Mutations in a nanobody modelled against an Entotheonella peptidase A2 domain

A methionine on one strand of the target lies among side chains from the nanobody's framework and all three of its binding loops, CDR1 to CDR3. The target is a peptidase A2 domain-containing protein from Entotheonella, possibly one domain of it. All structures and changes in binding described here are computed, and none is measured.

Target sequence: MQTFEIDPSQEIPLVTSRIYGPRGTRRVQLVFDTGAGKTQFHTPVLESIGYSATQAIQMLSMSGPAGPIQEGYSIMLQQIRVLGKTFAEVEVGVFDFDSLSEDGIDGLLGFDLIREFHLEMNGPRGELIVY

Starting nanobody: QVQLVESGGGVVQTGDSLMLSCTVSGHTGSISSMGWFRQTPRKQREFVAAILVRSDKTIYGNSVKGRFTVSRDNAKNMVYLRMNSLKPEDTAVYFCAVILASDGSNRGGFSPEYWGQGTQVTVSS

Structure prediction before any mutation:
């Protein structure tokens, strides 16, 4: 059992993670988002550690409620460490999240990874508990 | 019924050029992305090139960048792949694929649902 803090002063739940690429590693802030089917990152974040569009595996399009269509692609992320676990060779989405980037948000932690955890969210305590 | 029809495949020599075409019909929404994939019998389907329509951005797989060009004719709902400096390793079945704009919500992203039947490209030594 391991407990992680969710900052109660934030309007959205953020999780700190570490991603690994050809040119190094980077600490990232991700929205904990069970409504996102795929974990995904702002384009410059992945480019900063050596990924590029030439490694695209798939073209993707994304939409939210009432929002415009966003177009992107997927790549194979070498590793991500999140919530005490390490995942290797994870297919992740790459999109331009300019407005979220201005708030220090690097991407979304999606259900593709979240479903791999047995977890409890204690909102009043600001805690995400992983069993 | 959405239909994608590829044409332009064939047998060519190393160093030749070839242009593939794909016609998209029967769709009820706008096209979000259009692209090309290829597959050989011994490998998984490989991404080749795509156009991200709203941004008008093109992306290319590493093995084809600089040699292949993807383009579109929006008025005719067509996407093209011009393949220059062809090599034997470019031999494959080439598939056209599209993603349609949707009023649904998926923050994880949509991959292509609509695929052509494929057209064979064979590059001889």
């Amino acid at each position: 059992m391991q407990t992680f803090e969710i900052d109660p002063s934030q309007e959205i739940p953020l999780v700190t993670s570490r991603i690994y690429g050809p040119r190094g590693t980077r600490r990232v802030q991700l929205v904990f988002d069970t409504g996102a089917g795929k974990t995904q990152f702002h384009t410059p974040v992945l480019e900063s550690i050596g990924y590029s569009a030439t490694q695209a595996i798939q073209m993707l399009s994304m939409s939210g409620p009432a929002g415009p269509i966003q177009e992107g692609y997927s790549i194979m992320l070498q590793q991500i460490r999140v919530l005490g676990k390490t995942f290797a060779e994870v297919e992740v989405g790459v999109f331009d999240f300019d407005s979220l980037s201005e708030d220090g948000i690097d991407g979304l932690l999606g259900f593709d990874l979240i479903r791999e955890f047995h977890l409890e969210m204690n909102g009043p305590r600001g805690e995400l508990i992983v069993y | 019924q959405v239909q994608l029809v590829e044409s332009g495949g064939g047998v060519v020599q190393t160093g030749d050029s070839l242009m593939l075409s794909c016609t998209v019909s029967g769709h009820t929404g706008s096209i979000s992305s259009m692209g090309w994939f290829r597959q050989t019998p011994r490998k998984q389907r490989e991404f080749v090139a795509a156009i991200l329509v709203r941004s008008d951005k093109t992306i290319y797989g590493n093995s084809v960048k600089g040699r292949f060009t993807v383009s579109r004719d929006n008025a005719k709902n067509m996407v093209y792949l011009r393949m220059n400096s062809l090599k034997p390793e470019d031999t494959a079945v080439y598939f056209c694929a599209v993603i349609l704009a949707s009023d649904g919500s998926n923050r994880g992203g949509f991959s292509p649902e609509y695929w052509g039947q494929g057209t064979q490209v064979t590059v001889s030594s």

Numbering runs sequentially along each chain, without an antibody scheme. The methionine is target Met59, and every mutation is in the binder. Each design is built on and compared with the reference, the best design so far.

The first design changes leucine 52 to lysine and asparagine 106 to aspartate. Leu52 in CDR2 rests against target Glu71, while Asn106 in CDR3 pairs its backbone with target Ser63. Together, the mutations greatly impair predicted binding. No reliable complex emerges, although lysine might seem to suit a glutamate, and the two effects cannot be separated.

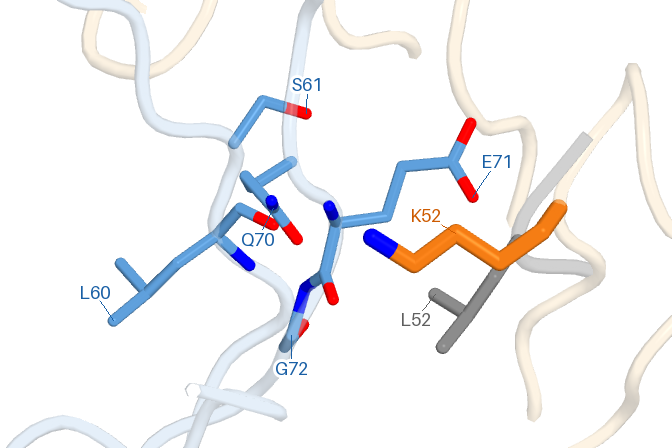
Leucine 52 to lysine near target Glu71 and Gly72, overlaid on the earlier pose, with the old side chain gray, the new one orange and target residues blue. Here and below, any dashes link polar atoms that lie close in one sampled model; a bond that most other predictions lack is treated as absent in the text.

The next design changes isoleucine 99 to leucine in CDR3, where Ile99 lies across target Met59, Leu60 and Ser61. The prediction favors the reference by a wide margin. Leu99 keeps the latter two contacts, but both it and framework Phe37 lose Met59. Moving the side-chain branch outward may spoil the fit around the methionine.

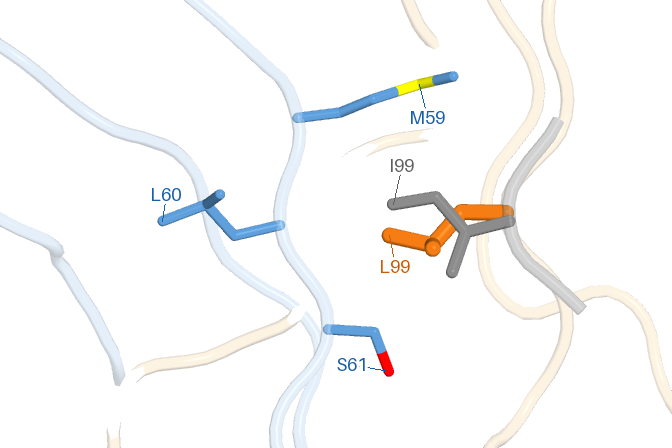
Isoleucine 99 to leucine beside target Met59, Leu60 and Ser61.

Another design changes glycine 109 to glutamine and phenylalanine 110 to tryptophan in CDR3. Gly109 grazes target Ser61 and Met62, and Phe110 meets Ser61 through packing and a backbone hydrogen bond. Affinity is estimated to be higher, and this pair enters the reference. Gln109 reaches target Lys38, Met62 and Phe95, while Trp110 keeps the bond and adds Met62, Ser63 and Ile69. The broader coverage probably outweighs a lost salt bridge from binder Arg107 to target Asp33, though neither mutation can be credited alone.

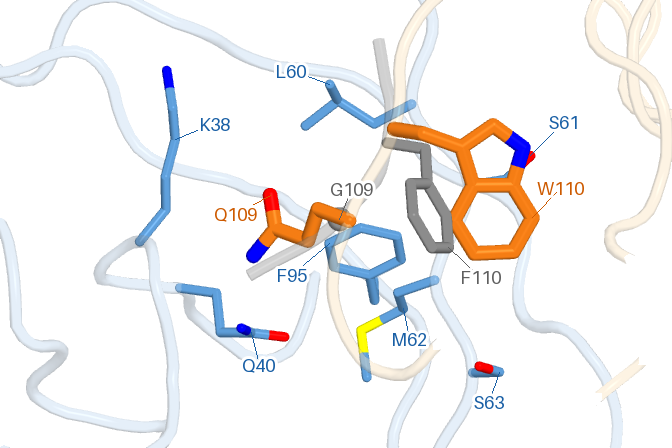
Glycine 109 to glutamine and phenylalanine 110 to tryptophan near target Lys38, Ser61, Met62 and Phe95.

Leucine 52 to tyrosine places an aromatic ring at the contact with target Glu71. The model suggests that this variant is the weaker binder. Tyr52 gains a hydrogen bond to the backbone of target Gly72, but binder Gly108 loses its bond to target Ser63, and Gln109 leaves target Met62. In this background, the losses in CDR3 may cancel the local gain and more.

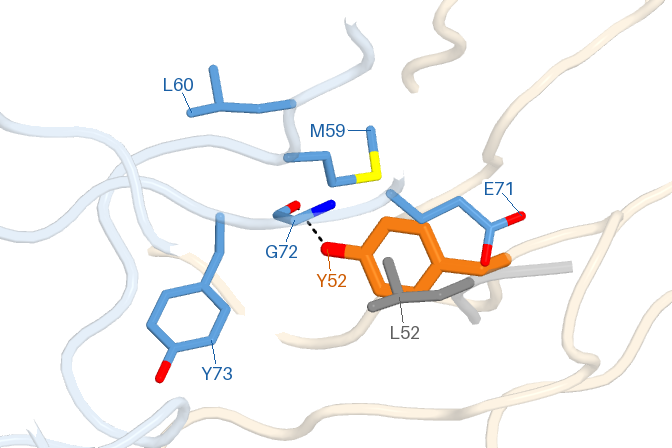
Leucine 52 to tyrosine beside target Glu71 and Gly72.

Isoleucine 99 to leucine is next made in the current reference, where Ile99 touches target Met59 and Leu60. Predicted binding is severely impaired, and the model cannot place the binder with confidence. The result again suggests that shape matters here, since the two residues have the same size.

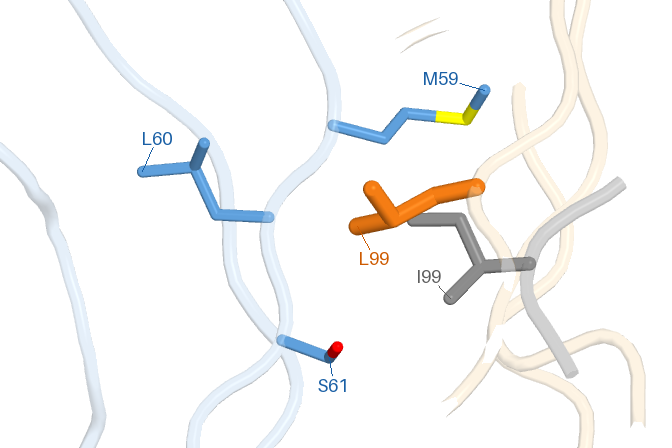
Isoleucine 99 to leucine near target Met59 and Leu60.

Serine 111 to methionine replaces a small CDR3 residue lying against target Gln58. In this binder, the mutation sharply weakens computed binding. With no dependable pose, there are no contacts to explain the loss.

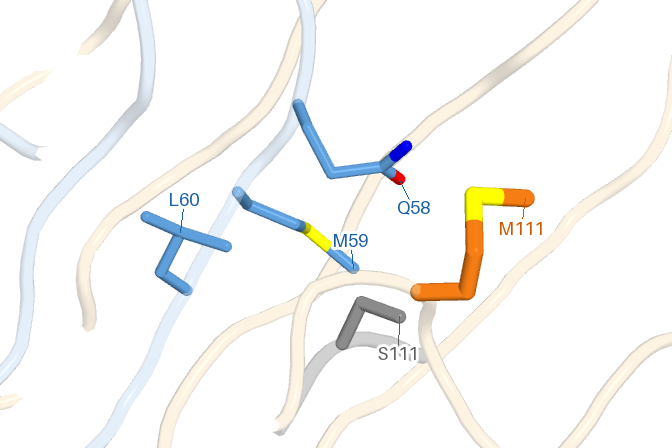
Serine 111 to methionine near target Gln58, Met59 and Leu60.

Alanine 50 to valine enlarges a CDR2 side chain in contact with target Met59. The modelled advantage goes heavily to the reference, and the binder's placement becomes uncertain. The two extra methyl groups probably crowd the space that the methionine occupies.

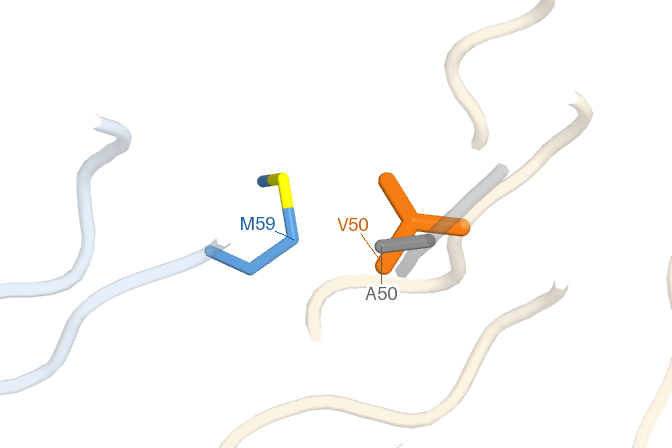
Alanine 50 to valine beside target Met59.

A combined design changes leucine 52 to tyrosine, at target Glu71, and isoleucine 99 to leucine, at target Met59 and Leu60. Its estimated affinity is lower than that of the reference. Tyr52 again bonds to the target Gly72 backbone, and Leu99 trades Met59 for Ser61. The loss is smaller than with Leu99 alone, so the tyrosine may partly compensate by anchoring CDR2.

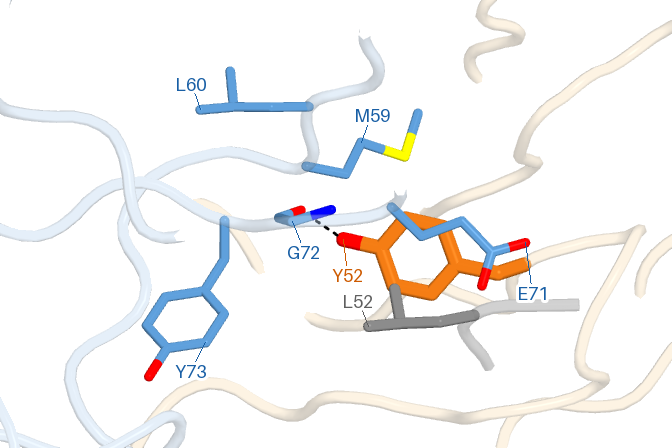
Leucine 52 to tyrosine near target Met59, Glu71 and Gly72.

The following design changes leucine 52 to glutamine and glycine 108 to histidine. Leu52 contacts target Glu71, and Gly108 in CDR3 forms a backbone bond with target Ser63. The variant is predicted to be a much weaker binder. Gln52 reaches target Met59 and the Gly72 backbone, while His108 bonds to target Gly37 instead of Ser63. Binder Gln109 loses target Met62 and Phe95, so a disturbed CDR3 may be responsible, although either mutation could contribute.

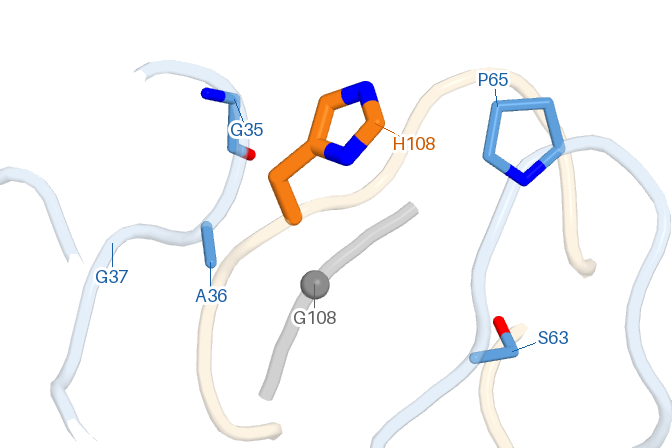
Glycine 108 to histidine near target Gly35, Gly37, Ser63 and Pro65.

Glutamate 113 to leucine alters a CDR3 position with no consistent target contact. Computed binding improves, and Leu113 joins the reference. It settles against target Gln58 and Met59, where a nonpolar side chain probably covers the methionine better than a charged one. Binder Trp110 also gains target Lys38 and Leu60, while Gln109 gives up Met62 and Phe95.

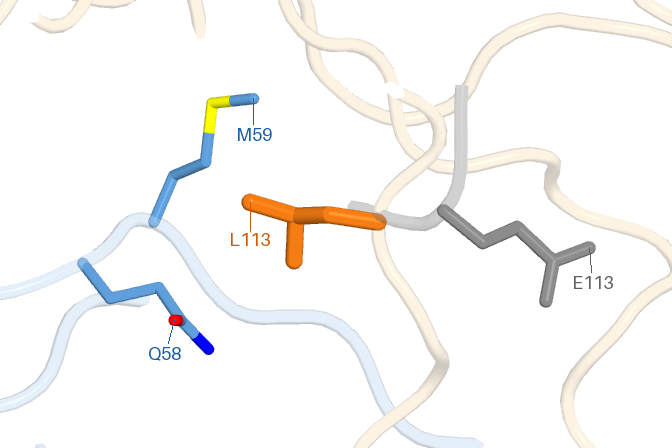
Glutamate 113 to leucine beside target Gln58 and Met59.

A CDR2 design changes leucine 52 to asparagine and valine 53 to glutamine. Both original residues meet target Glu71, Leu52 by packing and Val53 through a backbone hydrogen bond. The mutations strongly impair predicted binding and leave no trustworthy pose. Replacing two neighboring hydrophobic residues with amides may unsettle the loop, but their shares are unknown.

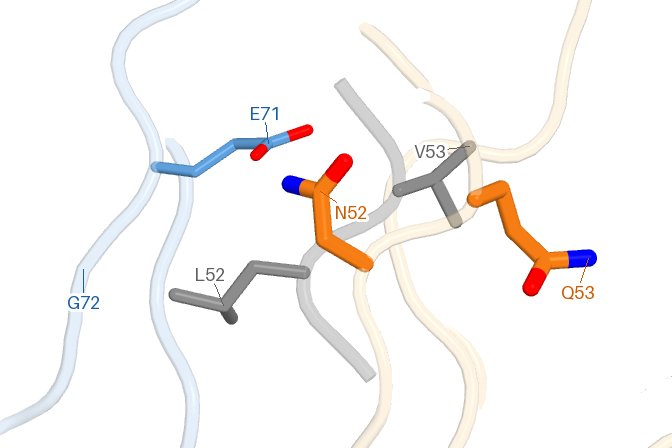
Leucine 52 to asparagine and valine 53 to glutamine near target Glu71 and Gly72, overlaid on the earlier pose.

The next design changes serine 55 to alanine in CDR2 and valine 98 to threonine in CDR3. These residues only brush target Glu71 and Met59, respectively. The predicted result is roughly a tie, and the reference is kept. Ala55 bonds to Glu71 through its backbone, which needs no hydroxyl, and Thr98 stays peripheral. Neither side chain appears essential in this background.

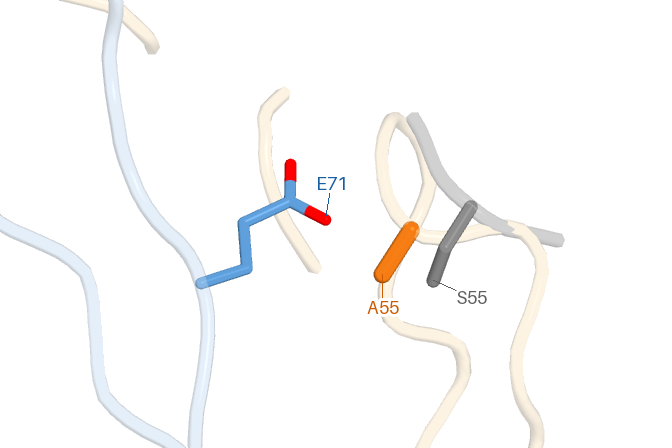
Serine 55 to alanine beside target Glu71.

Arginine 54 to alanine is paired with glycine 108 to serine. Arg54 in CDR2 lies against target Pro68 and Glu71 and hydrogen bonds to Ile69 and Glu71, while Gly108 now bonds to the target Gly37 backbone. Estimated affinity falls below that of the reference. Ala54 retains only the backbone bond to Glu71, and Ser108 exchanges its bond for contact with target Ala36. Either loss could account for the decline.

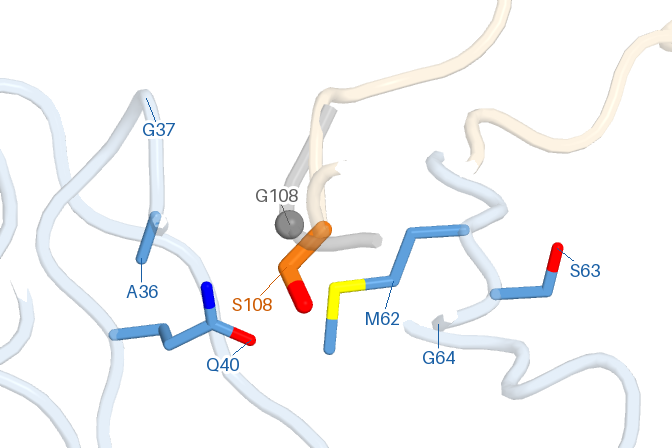
Glycine 108 to serine near target Ala36 and Gly37.

Another design changes glycine 35 to valine in CDR1 and leucine 113 to serine. Binder Gly35 sits at the edge of target Met59, and Leu113 covers Gln58 and Met59. The variant is expected to bind far more weakly, and its pose is unresolved. Valine may crowd the methionine, serine may uncover it, or both.

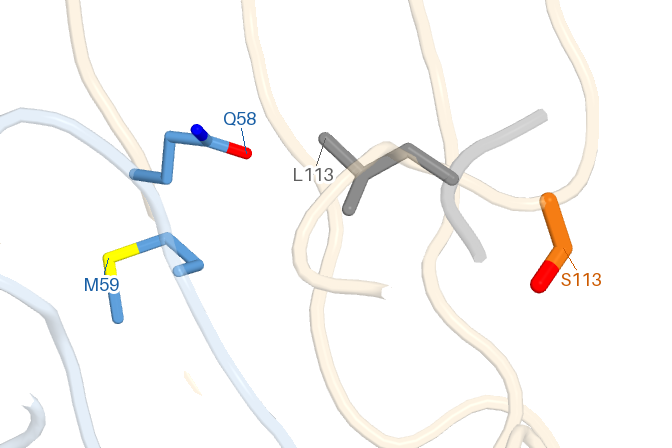
Leucine 113 to serine near target Gln58 and Met59.

Isoleucine 59 to asparagine alters the binder's CDR2 contact with target Ala53 and Tyr73. Modelled binding is greatly impaired, with no convincing placement of the nanobody. A polar amide is probably a poor substitute for a hydrocarbon against a methyl group and an aromatic ring.

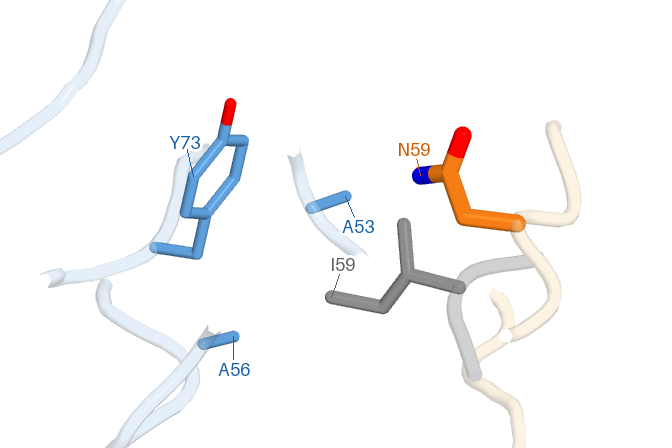
Binder isoleucine 59 to asparagine near target Ala53, Ala56 and Tyr73.

Leucine 52 to tyrosine is next combined with serine 111 to leucine. Leu52 touches target Glu71, and Ser111 now lies against target Ser61, bonding to it through both backbone and side chain. The pair improves predicted binding and is carried forward. Tyr52 bonds to the target Gly72 backbone and also reaches Met59, as does framework Phe47, while Leu111 keeps the backbone bond to Ser61. Fuller enclosure of Met59 may explain the gain. Tyr52 alone and methionine at 111 both fared poorly before Leu113 was present, so context probably matters, and neither mutation is isolated here.

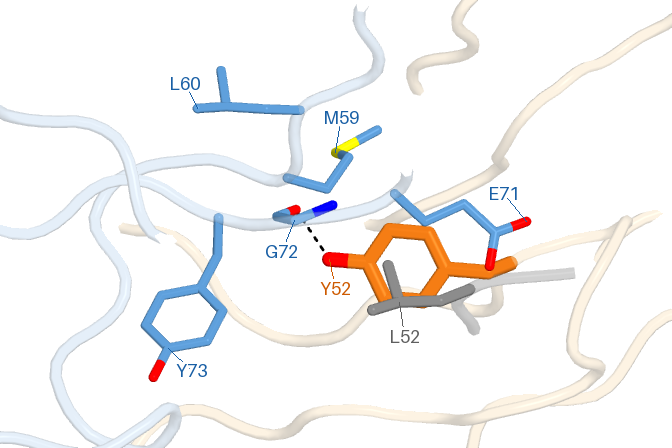
Leucine 52 to tyrosine beside target Met59, Glu71 and Gly72.

A further design changes isoleucine 99 to proline and glutamine 109 to methionine. Ile99 spans target Met59 to Ser61, whereas Gln109 now only skims Ser61 to Ser63. The prediction favors the reference. Pro99 keeps only Ser61, binder Leu113 loses Met59, and Met109 remains marginal. Reduced packing around the target methionine is the likelier cause, although the mutations are not separated.

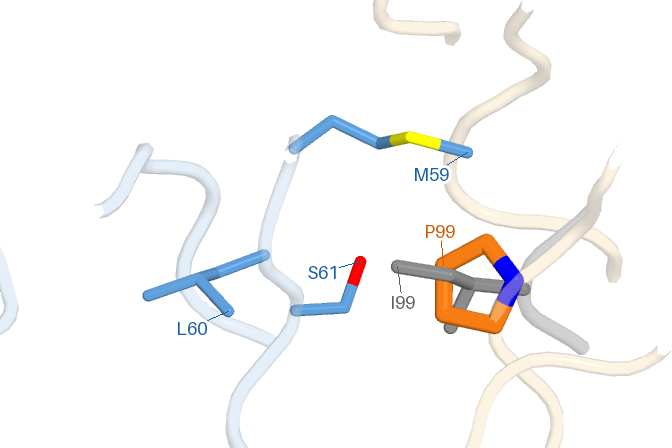
Isoleucine 99 to proline beside target Met59, Leu60 and Ser61.

The best design overall carries Tyr52, Gln109, Trp110, Leu111 and Leu113. It is predicted to bind far better than the starting nanobody, with a confidently modelled interface.

Final nanobody: QVQLVESGGGVVQTGDSLMLSCTVSGHTGSISSMGWFRQTPRKQREFVAAIYVRSDKTIYGNSVKGRFTVSRDNAKNMVYLRMNSLKPEDTAVYFCAVILASDGSNRGQWLPLYWGQGTQVTVSS

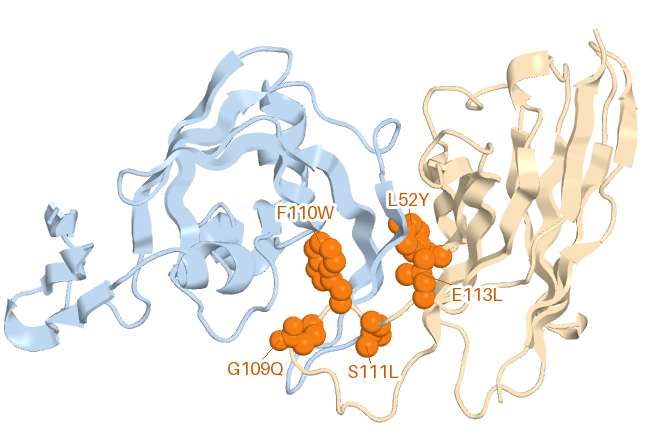
The final complex, with the target pale blue, the binder pale orange and side chains that differ from the start shown as orange spheres.

The predictions favor a close, largely nonpolar enclosure of target Met59, formed by binder Phe37, Phe47, Ala50, Tyr52, Ile99 and Leu113. Position 50 should stay small, position 99 is best as isoleucine, and position 113 suits leucine over glutamate. Binder Ile59 supplies a second hydrophobic contact, at target Ala53 and Tyr73. A large aromatic residue fits position 110, where tryptophan finally lies against target Lys38, Leu60, Ser74 and Glu91 to Gly93 and bonds to Gln40.

Around this core, the models favor backbone pairing from binder Leu111 to target Ser61 and from Asn62 to target Thr54, with Arg54 retained beside target Glu71. Tyrosine at 52 is favored only in the company of Leu111 and Leu113. The predictions argue against crowding or uncovering Met59, making binder position 59 polar, and using methionine at 111. They also disfavor, though only in paired mutations, lysine or amides at 52 and replacement of Gly108.